Side-chain swaps in a minibinder against a DUF484 protein

A phenylalanine in a loop of the target lay against both the second and third helices of a 93-residue minibinder, marking the site examined here. The target was a DUF484 domain-containing protein from Betaproteobacteria. None of these binders was made or assayed, and the structures and effects on binding are all predictions.

Target sequence: MHSEQVLAFLDEHPDFLQQHAARYGLQAAPQNGERVISFVERQMLELKDQNRQLEAQLQQLIDRGQDNDRLLARLHRLTLALLAARGPGKLIAELQGGLSREFQLDRSALKLWHPAAEKDAEHYNARSEVQGLARNLVAPYCGPYVNDEVLSWFPATPVLQSFAQVALKDAAGQPFGILVLASDDPQRFTFDMHTQYLAQIGELVSAALLSALEAA

Starting binder: LSIREQHEAVRDETLGKLDVIDAEASRGLAEAPPDKVEKWENLKTNIQNFRNYVEDLVFGNDDETDPAAVEAIKAENFHTLDVMKELIERLRQ

Computed backbone of the complex, before any changes:
């Protein structure tokens, strides 16, 4: 039996599918011609659901774009502050101020092993253990743990529960320092966190610090 | 076991457990819906960061290393692994 014969039968017997709806697992709709309309209604509902899903995805992309614009504005303001700083000392102070102002990151530590930073006793640390922290990073670290050395760079209170570690690298990709950010909020820096803005901060800080250290 | 051998055993045990977590994260990434792929990729990157850290741990000689330090490093490493396992569970939901 060809499908055309089946369709012709159904056209001539408009009630057939309605009368056998349970046998075929059909949801009955109002009266005769509604077999075709019910199929069209099902397709319309399916398209409306797909449209709602696509609209939700579009709204999610718009929201991510707006969040990204806010992050870029904060990075821009940080960049301007660092460019205005004269000398490595002012640059580091502006970095700490800018992280607090723009990112609400009030707890940071900076360690450097660039030769030009040797006289900066607060920030110079060339121990191989410290250099290893940066060398071991394939991307910014976010997570609840740091070793005791890194933890010692922060006051004992409040109890810090999440950390970011960002390697500072020269043009050859060799680390010359590390920036550590800390929070008492365990959700601030999580293992699954998007780290693109941390990497951009690291690149910015690296370029600014190298310029200031090499001019000195 | 000497204290150095105890440190090396903790490192090896941590790496073994991390291999299991890394395999679970790889499976999660392969099965991830499009909106979670980036979160799974970030987790894989941080697993690699932690692996590099654990592989590069430097231990003092046996005469200078406190047995309490071995237990502290073990506790810190295992806590990190537990947090990773909890995150994998949440990402699968």
């Amino acid at each position: 039996m060809h499908s055309e014969q089946v369709l012709a039968f159904l056209d001539e017997h408009p009630d057939f599918l309605q009368q056998h709806a349970a046998r075929y697992g059909l949801q009955a709709a109002p009266q005769n011609g509604e077999r075709v309309i019910s199929f069209v209604e099902r397709q319309m509902l399916e398209l409306k659901d797909q449209n709602r899903q696509l609209e939700a995805q579009l709204q999610q992309l718009i929201d991510r774009g707006q969040d990204n614009d806010r992050l870029l504005a904060r990075l821009h303001r940080l960049t301007l502050a660092l460019l205005a700083a004269r000398g490595p000392g002012k640059l580091i102070a502006e970095l700490q101020g800018g992280l607090s102002r723009e990112f609400q990151l009030d707890r940071s530590a900076l360690k450097l092993w660039h030769p030009a930073a040797e006289k900066d006793a607060e920030h110079y640390n060339a121990r191989s253990e410290v250099q290893g922290l940066a060398r071991n990073l394939v991307a910014p670290y976010c997570g609840p743990y740091v070793n005791d050395e890194v933890l010692s760079w922060f006051p004992a209170t409040p109890v810090l529960q999440s950390f970011a570690q960002v390697a500072l690298k020269d043009a050859a990709g060799q680390p010359f320092g590390i920036l550590v950010l800390a929070s008492d909020d365990p959700q601030r820096f999580t293992f699954d966190m998007h780290t693109q803005y941390l990497a951009q901060i690291g690149e910015l800080v690296s370029a600014a610090l190298l310029s200031a250290l090499e001019a000195a | 076991l000497s204290i150095r051998e105890q440190h090396e055993a903790v490192r090896d045990e941590t790496l073994g457990k991390l291999d299991v977590i890394d395999a679970e994260a790889s499976r999660g990434l392969a099965e991830a819906p499009p909106d979670k792929v980036e979160k799974w990729e970030n987790l894989k990157t941080n697993i690699q960061n932690f692996r590099n850290y654990v592989e590069d741990l430097v231990f003092g000689n046996d005469d200078e290393t406190d047995p309490a330090a071995v237990e502290a490093i073990k506790a810190e490493n295992f806590h990190t692994l537990d947090v990773m396992k909890e995150l994998i569970e949440r990402l699968r939901q």

That phenylalanine was Phe191. Binder helix 2 ran past it, spanning the site from target Arg135 to His194, while helix 3 also covered target Pro144 and Tyr145. Each trial applied one or two swaps to the parent, meaning the best design so far.

Trial 1. With E38F and Y53V together in helix 2, predicted affinity fell sharply. Binder Glu38 had hydrogen-bonded to target His194, and binder Tyr53 had leaned against and hydrogen-bonded to target Tyr145. Neither replacement side chain could form such bonds, and the variant could not be placed reliably on the target. Either swap or both may have been responsible, and both were dropped.

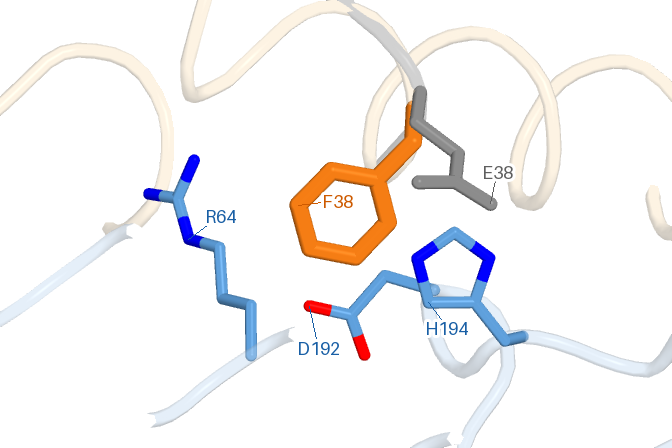
The E38F swap near target Asp192 and His194, with the old side chain gray, the new one orange and target residues blue. Here and below, any dashes link polar atoms that lie close in one sampled model; a bond that most other predictions lack is treated as absent in the text.

Trial 2. L43E, in helix 2, scored far below the parent and was discarded. Binder Leu43 had only grazed target Phe191 and Asp192, yet with glutamate there, no dependable binding geometry emerged. A negative charge beside an aromatic ring and another carboxylate was probably costly, although disturbed packing within the binder was also possible.

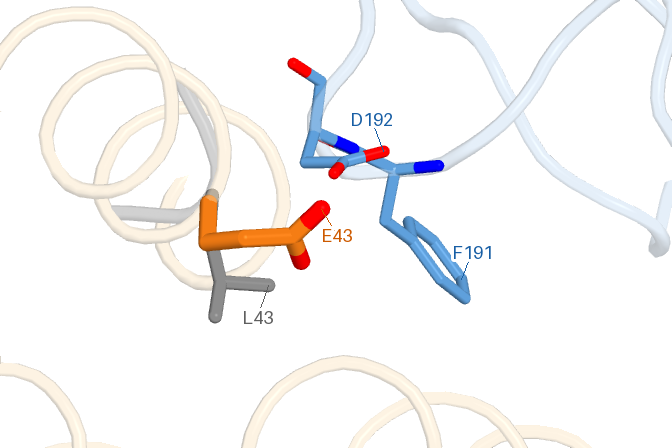
L43E beside target Phe191 and Asp192, with the variant superimposed on the earlier design's pose.

Trial 3. G60Q, in helix 2, improved predicted binding and was carried forward. Binder Gly60 had made no lasting contact with the target. Glutamine reached a target helix, hydrogen-bonding to Ser128 and to the backbone of Ser128 and Glu129, and resting against Glu129. These additions, perhaps helped by glutamine's greater helix propensity, apparently outweighed the loss of packing between binder Asp56 and target Asn136.

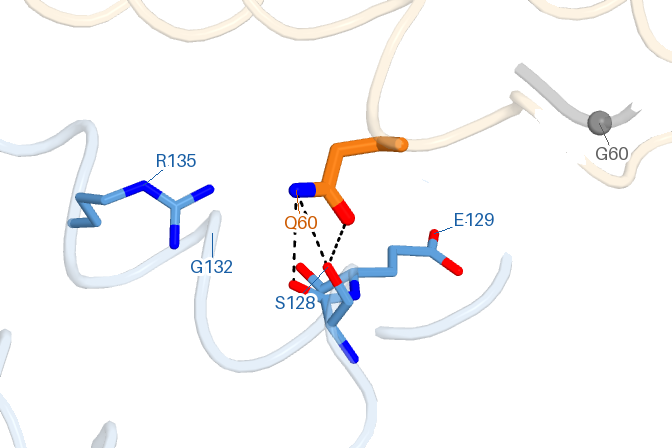
G60Q near target Ser128 and Glu129, with the old binder superimposed on the new pose.

Trial 4. D62K, in the loop after helix 2, and E76R, in helix 3, together raised predicted affinity greatly. Binder Asp62 had lacked a steady partner, whereas Lys62 formed a salt bridge with target Glu129. Binder Glu76 had sat near the like charge of target Asp148, and Arg76 turned that encounter into a salt bridge. Binder Leu43 also settled against target Phe191 with a backbone hydrogen bond, though binder Asp56 lost its bridge to target Arg135. Charge complementarity was the likely cause, but the credit could not be divided between the swaps. Both entered the parent.

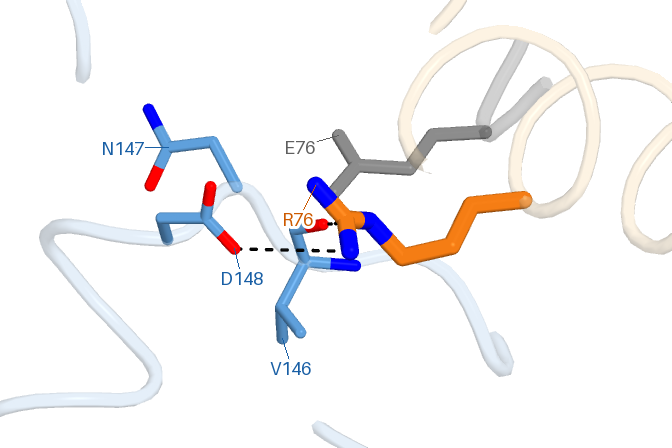
E76R with target Val146, Asn147 and Asp148.

Trial 5. N42V, in helix 2, made the design much less likely to bind, by the model, and was rejected. Binder Asn42 had lain along target Asp192 and Met193, hydrogen-bonding to their backbone. Valine merely touched Asp192, and the neighbouring backbone bond from binder Leu43 to target Phe191 disappeared. A short, branched side chain with no polar group seemed unable to hold this target loop.

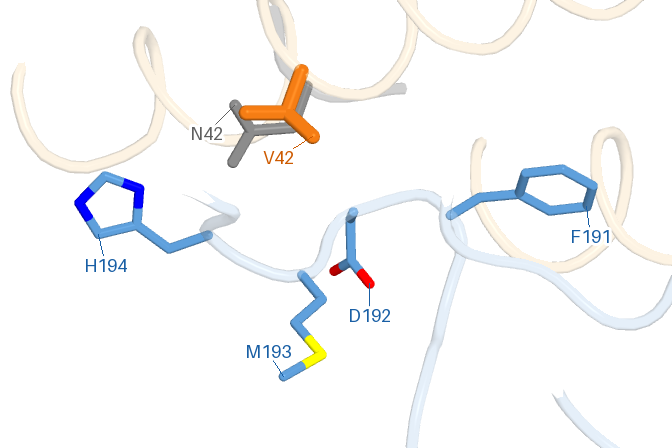
N42V beside the target loop from Phe191 to His194.

Trial 6. F59K underperformed the parent in silico and was not kept. Binder Phe59, late in helix 2, had covered target Ser128 and Glu129, whereas lysine ended up near the positive charge of target Arg135. Farther off, binder His79 gained a hold on target Tyr145, but binder Leu43, Asn46 and Phe50 lost contacts. Repulsion and lost packing may both have contributed in this parent.

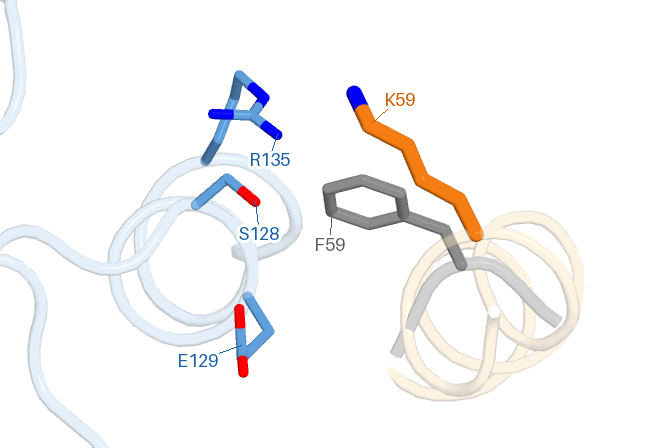
F59K with target Ser128, Glu129 and Arg135.

Trial 7. Predicted affinity rose with Y53M, in helix 2, and this variant became the parent. Binder Tyr53 had by then been resting on target Leu133, Asn136 and Tyr145. Methionine lay against the rings of target Tyr141 and Tyr145, a favorable setting for a flexible, sulfur-containing side chain. Reaching Tyr141 may have supplied the gain, which came despite the loss of the salt bridge between binder Lys39 and target Asp192.

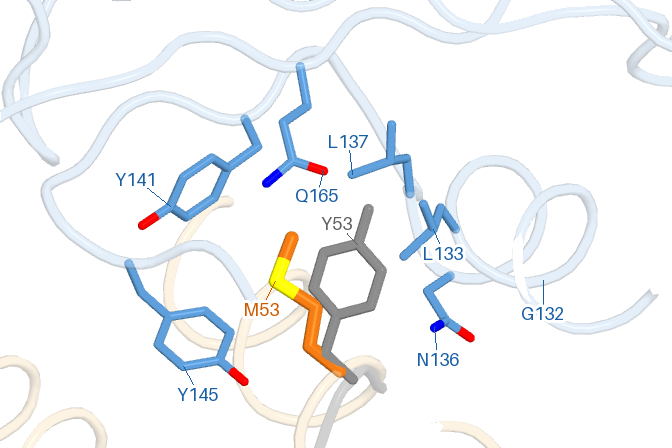
Y53M among target Leu133, Asn136, Tyr141 and Tyr145.

Trial 8. N42R left predicted binding essentially unchanged, so the parent kept Asn42. Arginine gave up asparagine's bonds to the backbone of target Asp192 and Met193, but stretched along the loop from Asp192 to Thr195 and hydrogen-bonded to Thr195. Set beside the valine result, this suggested that the position needed a polar grip on the loop, which could take more than one form.

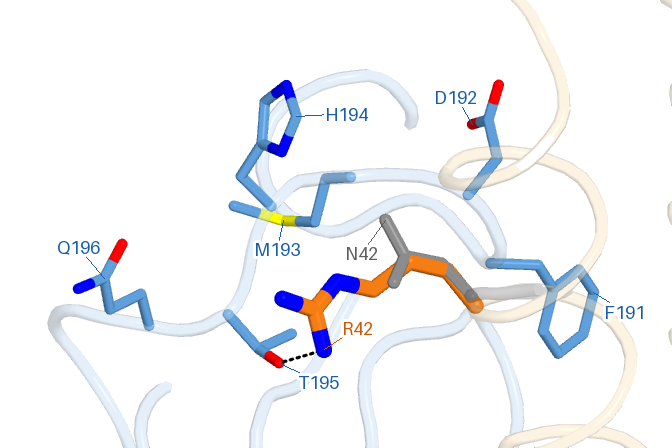
N42R with target Asp192, Met193, His194 and Thr195.

Trial 9. R76W reduced predicted binding, and arginine stayed. From helix 3, binder Arg76 had touched target Tyr145 while pairing with Asp148. Tryptophan contacted Tyr145 and Val146 but could not form the salt bridge, and binder Phe59 and Gln60 lost contacts with target Ser128 and Glu129. Aromatic surface appeared to be a poor exchange for positive charge here.

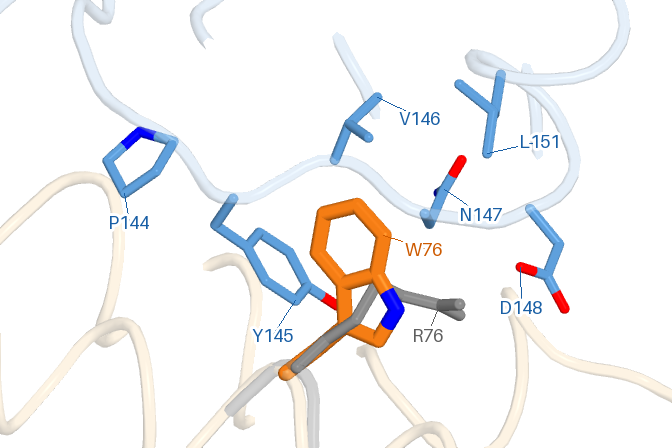
R76W near target Tyr145, Val146 and Asp148.

Trial 10. F59H scored about level with the parent and was not adopted. Like binder Phe59, histidine rested on target Glu129, and it replaced packing against target Ser128 with a hydrogen bond. A polar ring seemed to serve as well as a nonpolar one at this end of the interface.

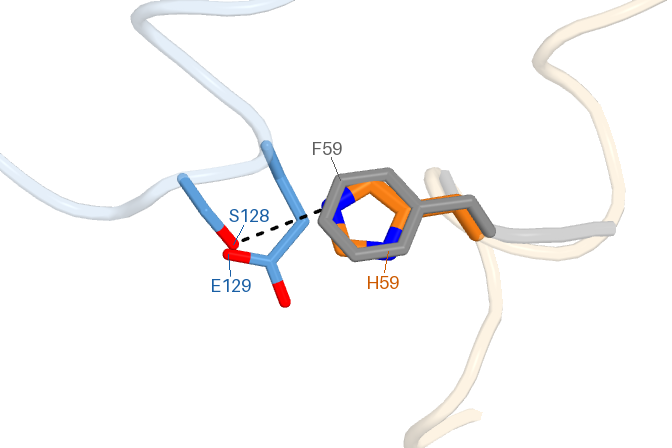
F59H beside target Ser128 and Glu129.

Trial 11. With N46D, in helix 2, predicted affinity held steady and the parent stood. Binder Asn46 had touched target Tyr141 and Phe191 and hydrogen-bonded to the backbone of Cys142 and Phe191. Aspartate preserved all but the bond to Phe191, consistent with its lack of a side-chain donor. That bond appeared dispensable while the rest of the fit remained.

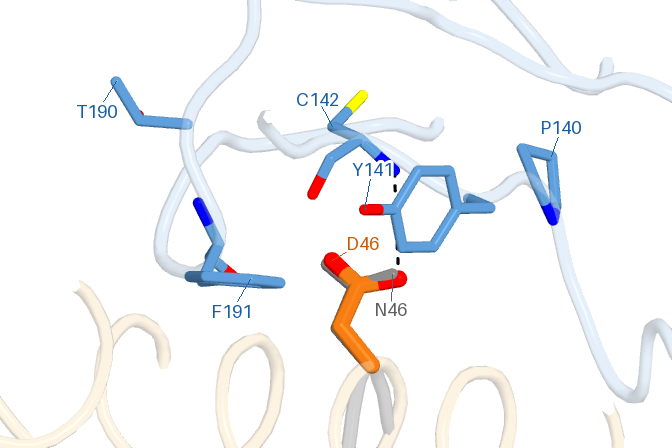
N46D with target Tyr141, Cys142 and Phe191.

Trial 12. N42R and F59K in combination performed much like the parent in silico, and neither was retained. Binder Arg42 again traded asparagine's backbone bonds for a longer reach along the target loop, this time hydrogen-bonding to His194. Binder Lys59 again gave up phenylalanine's packing and approached target Arg135, yet the penalty of trial 6 did not recur. The contacts did not explain why, and since the parent now carried Met53, a rescue by Arg42 could not be assumed.

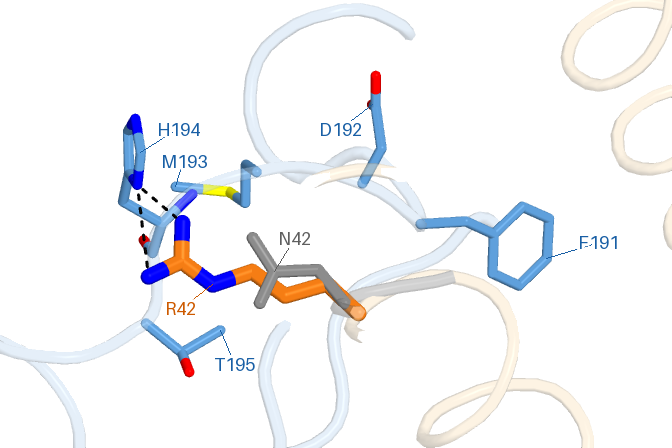
N42R alongside target residues Phe191 through Thr195.

Trial 13. N52M, in helix 2, left the design about as likely to bind, by the model, and was set aside. Binder Asn52 had touched target Asn136 and hydrogen-bonded to its backbone, while methionine kept only the packing. New bonds from binder Asn49 and Arg76 to the target backbone, at Pro140 and Val146 respectively, may have compensated.

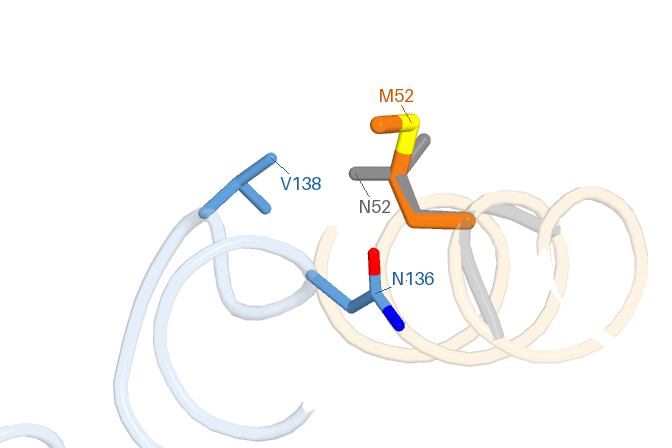
N52M near target Asn136 and Val138.

Trial 14. Pairing R27A in helix 1 with K39R in helix 2 made no appreciable difference to predicted binding, and the parent remained. Binder position 27 had no persistent target contact as either arginine or alanine. Binder Lys39 had simply touched target Asp192, whereas Arg39 formed a salt bridge with it. As in trial 7, an ion pair here seemed to count for little.

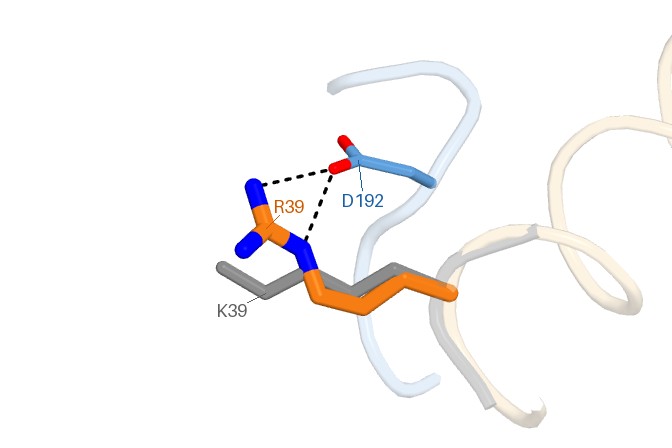
K39R with target Asp192.

Trial 15. M53W scored roughly the same as the parent, which kept methionine. Binder Met53 had contacted target Tyr141 and Tyr145. Tryptophan retained these, spread onto target Leu133, Asn136, Leu137 and Gln165, and hydrogen-bonded to the Leu133 backbone. However, binder Asn42, Asp56 and Arg76 each lost some packing, which may have offset the wider footprint of the large ring.

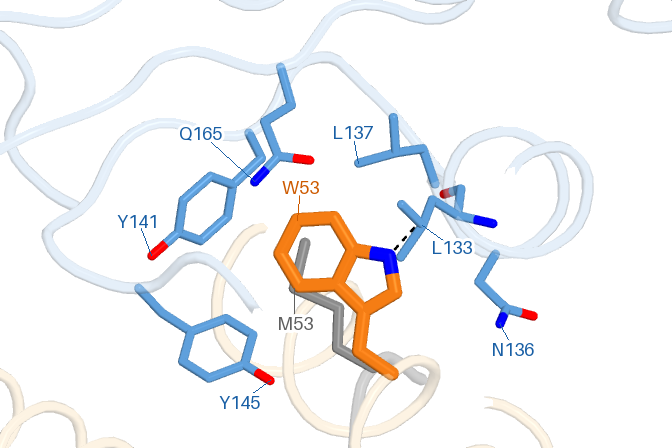
M53W among target Leu133, Asn136, Leu137, Tyr141, Tyr145 and Gln165.

The best design overall came from trial 7 and carried Y53M, G60Q, D62K and E76R. Its predicted binding was far better than that of the starting binder, and its interface was modelled with confidence.

Final binder: LSIREQHEAVRDETLGKLDVIDAEASRGLAEAPPDKVEKWENLKTNIQNFRNMVEDLVFQNKDETDPAAVEAIKARNFHTLDVMKELIERLRQ

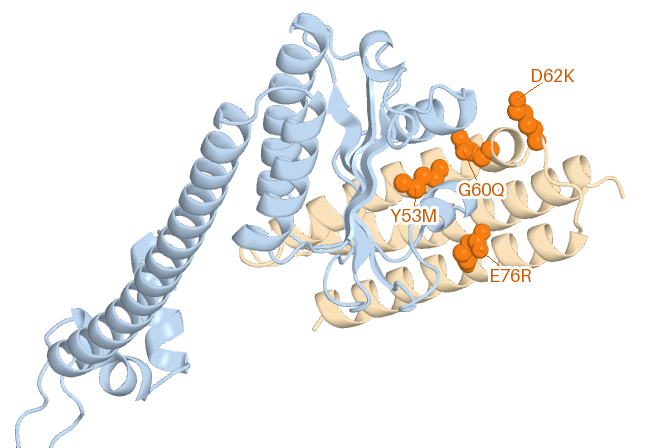
The whole final complex, with the target pale blue, the binder pale orange and side chains that differ from the start as orange spheres.

The predictions favored a binder that covered the target's aromatic residues and hydrogen-bonded to the backbone around them. Binder Leu43, Thr80, Val83, Met84 and Leu87 surrounded target Phe191, and binder Phe50 met target Tyr145. Binder position 53 did best with methionine or tryptophan, both of which reached target Tyr141 as well as Tyr145. Binder Asn42, Asn46, Asn49 and Asn52 bonded to the target backbone, with arginine tolerated at 42, aspartate at 46 and methionine at 52.

Toward the end of helix 2 and beyond, the predictions favored a ring at binder position 59, glutamine at 60, and positive charges at 62 and 76 facing target Glu129 and Asp148, although 62 was never varied alone. They argued against glutamate at binder position 43, valine at 42, loss of the positive charge at 76, the combination of E38F and Y53V and, less consistently, lysine at 59 near target Arg135.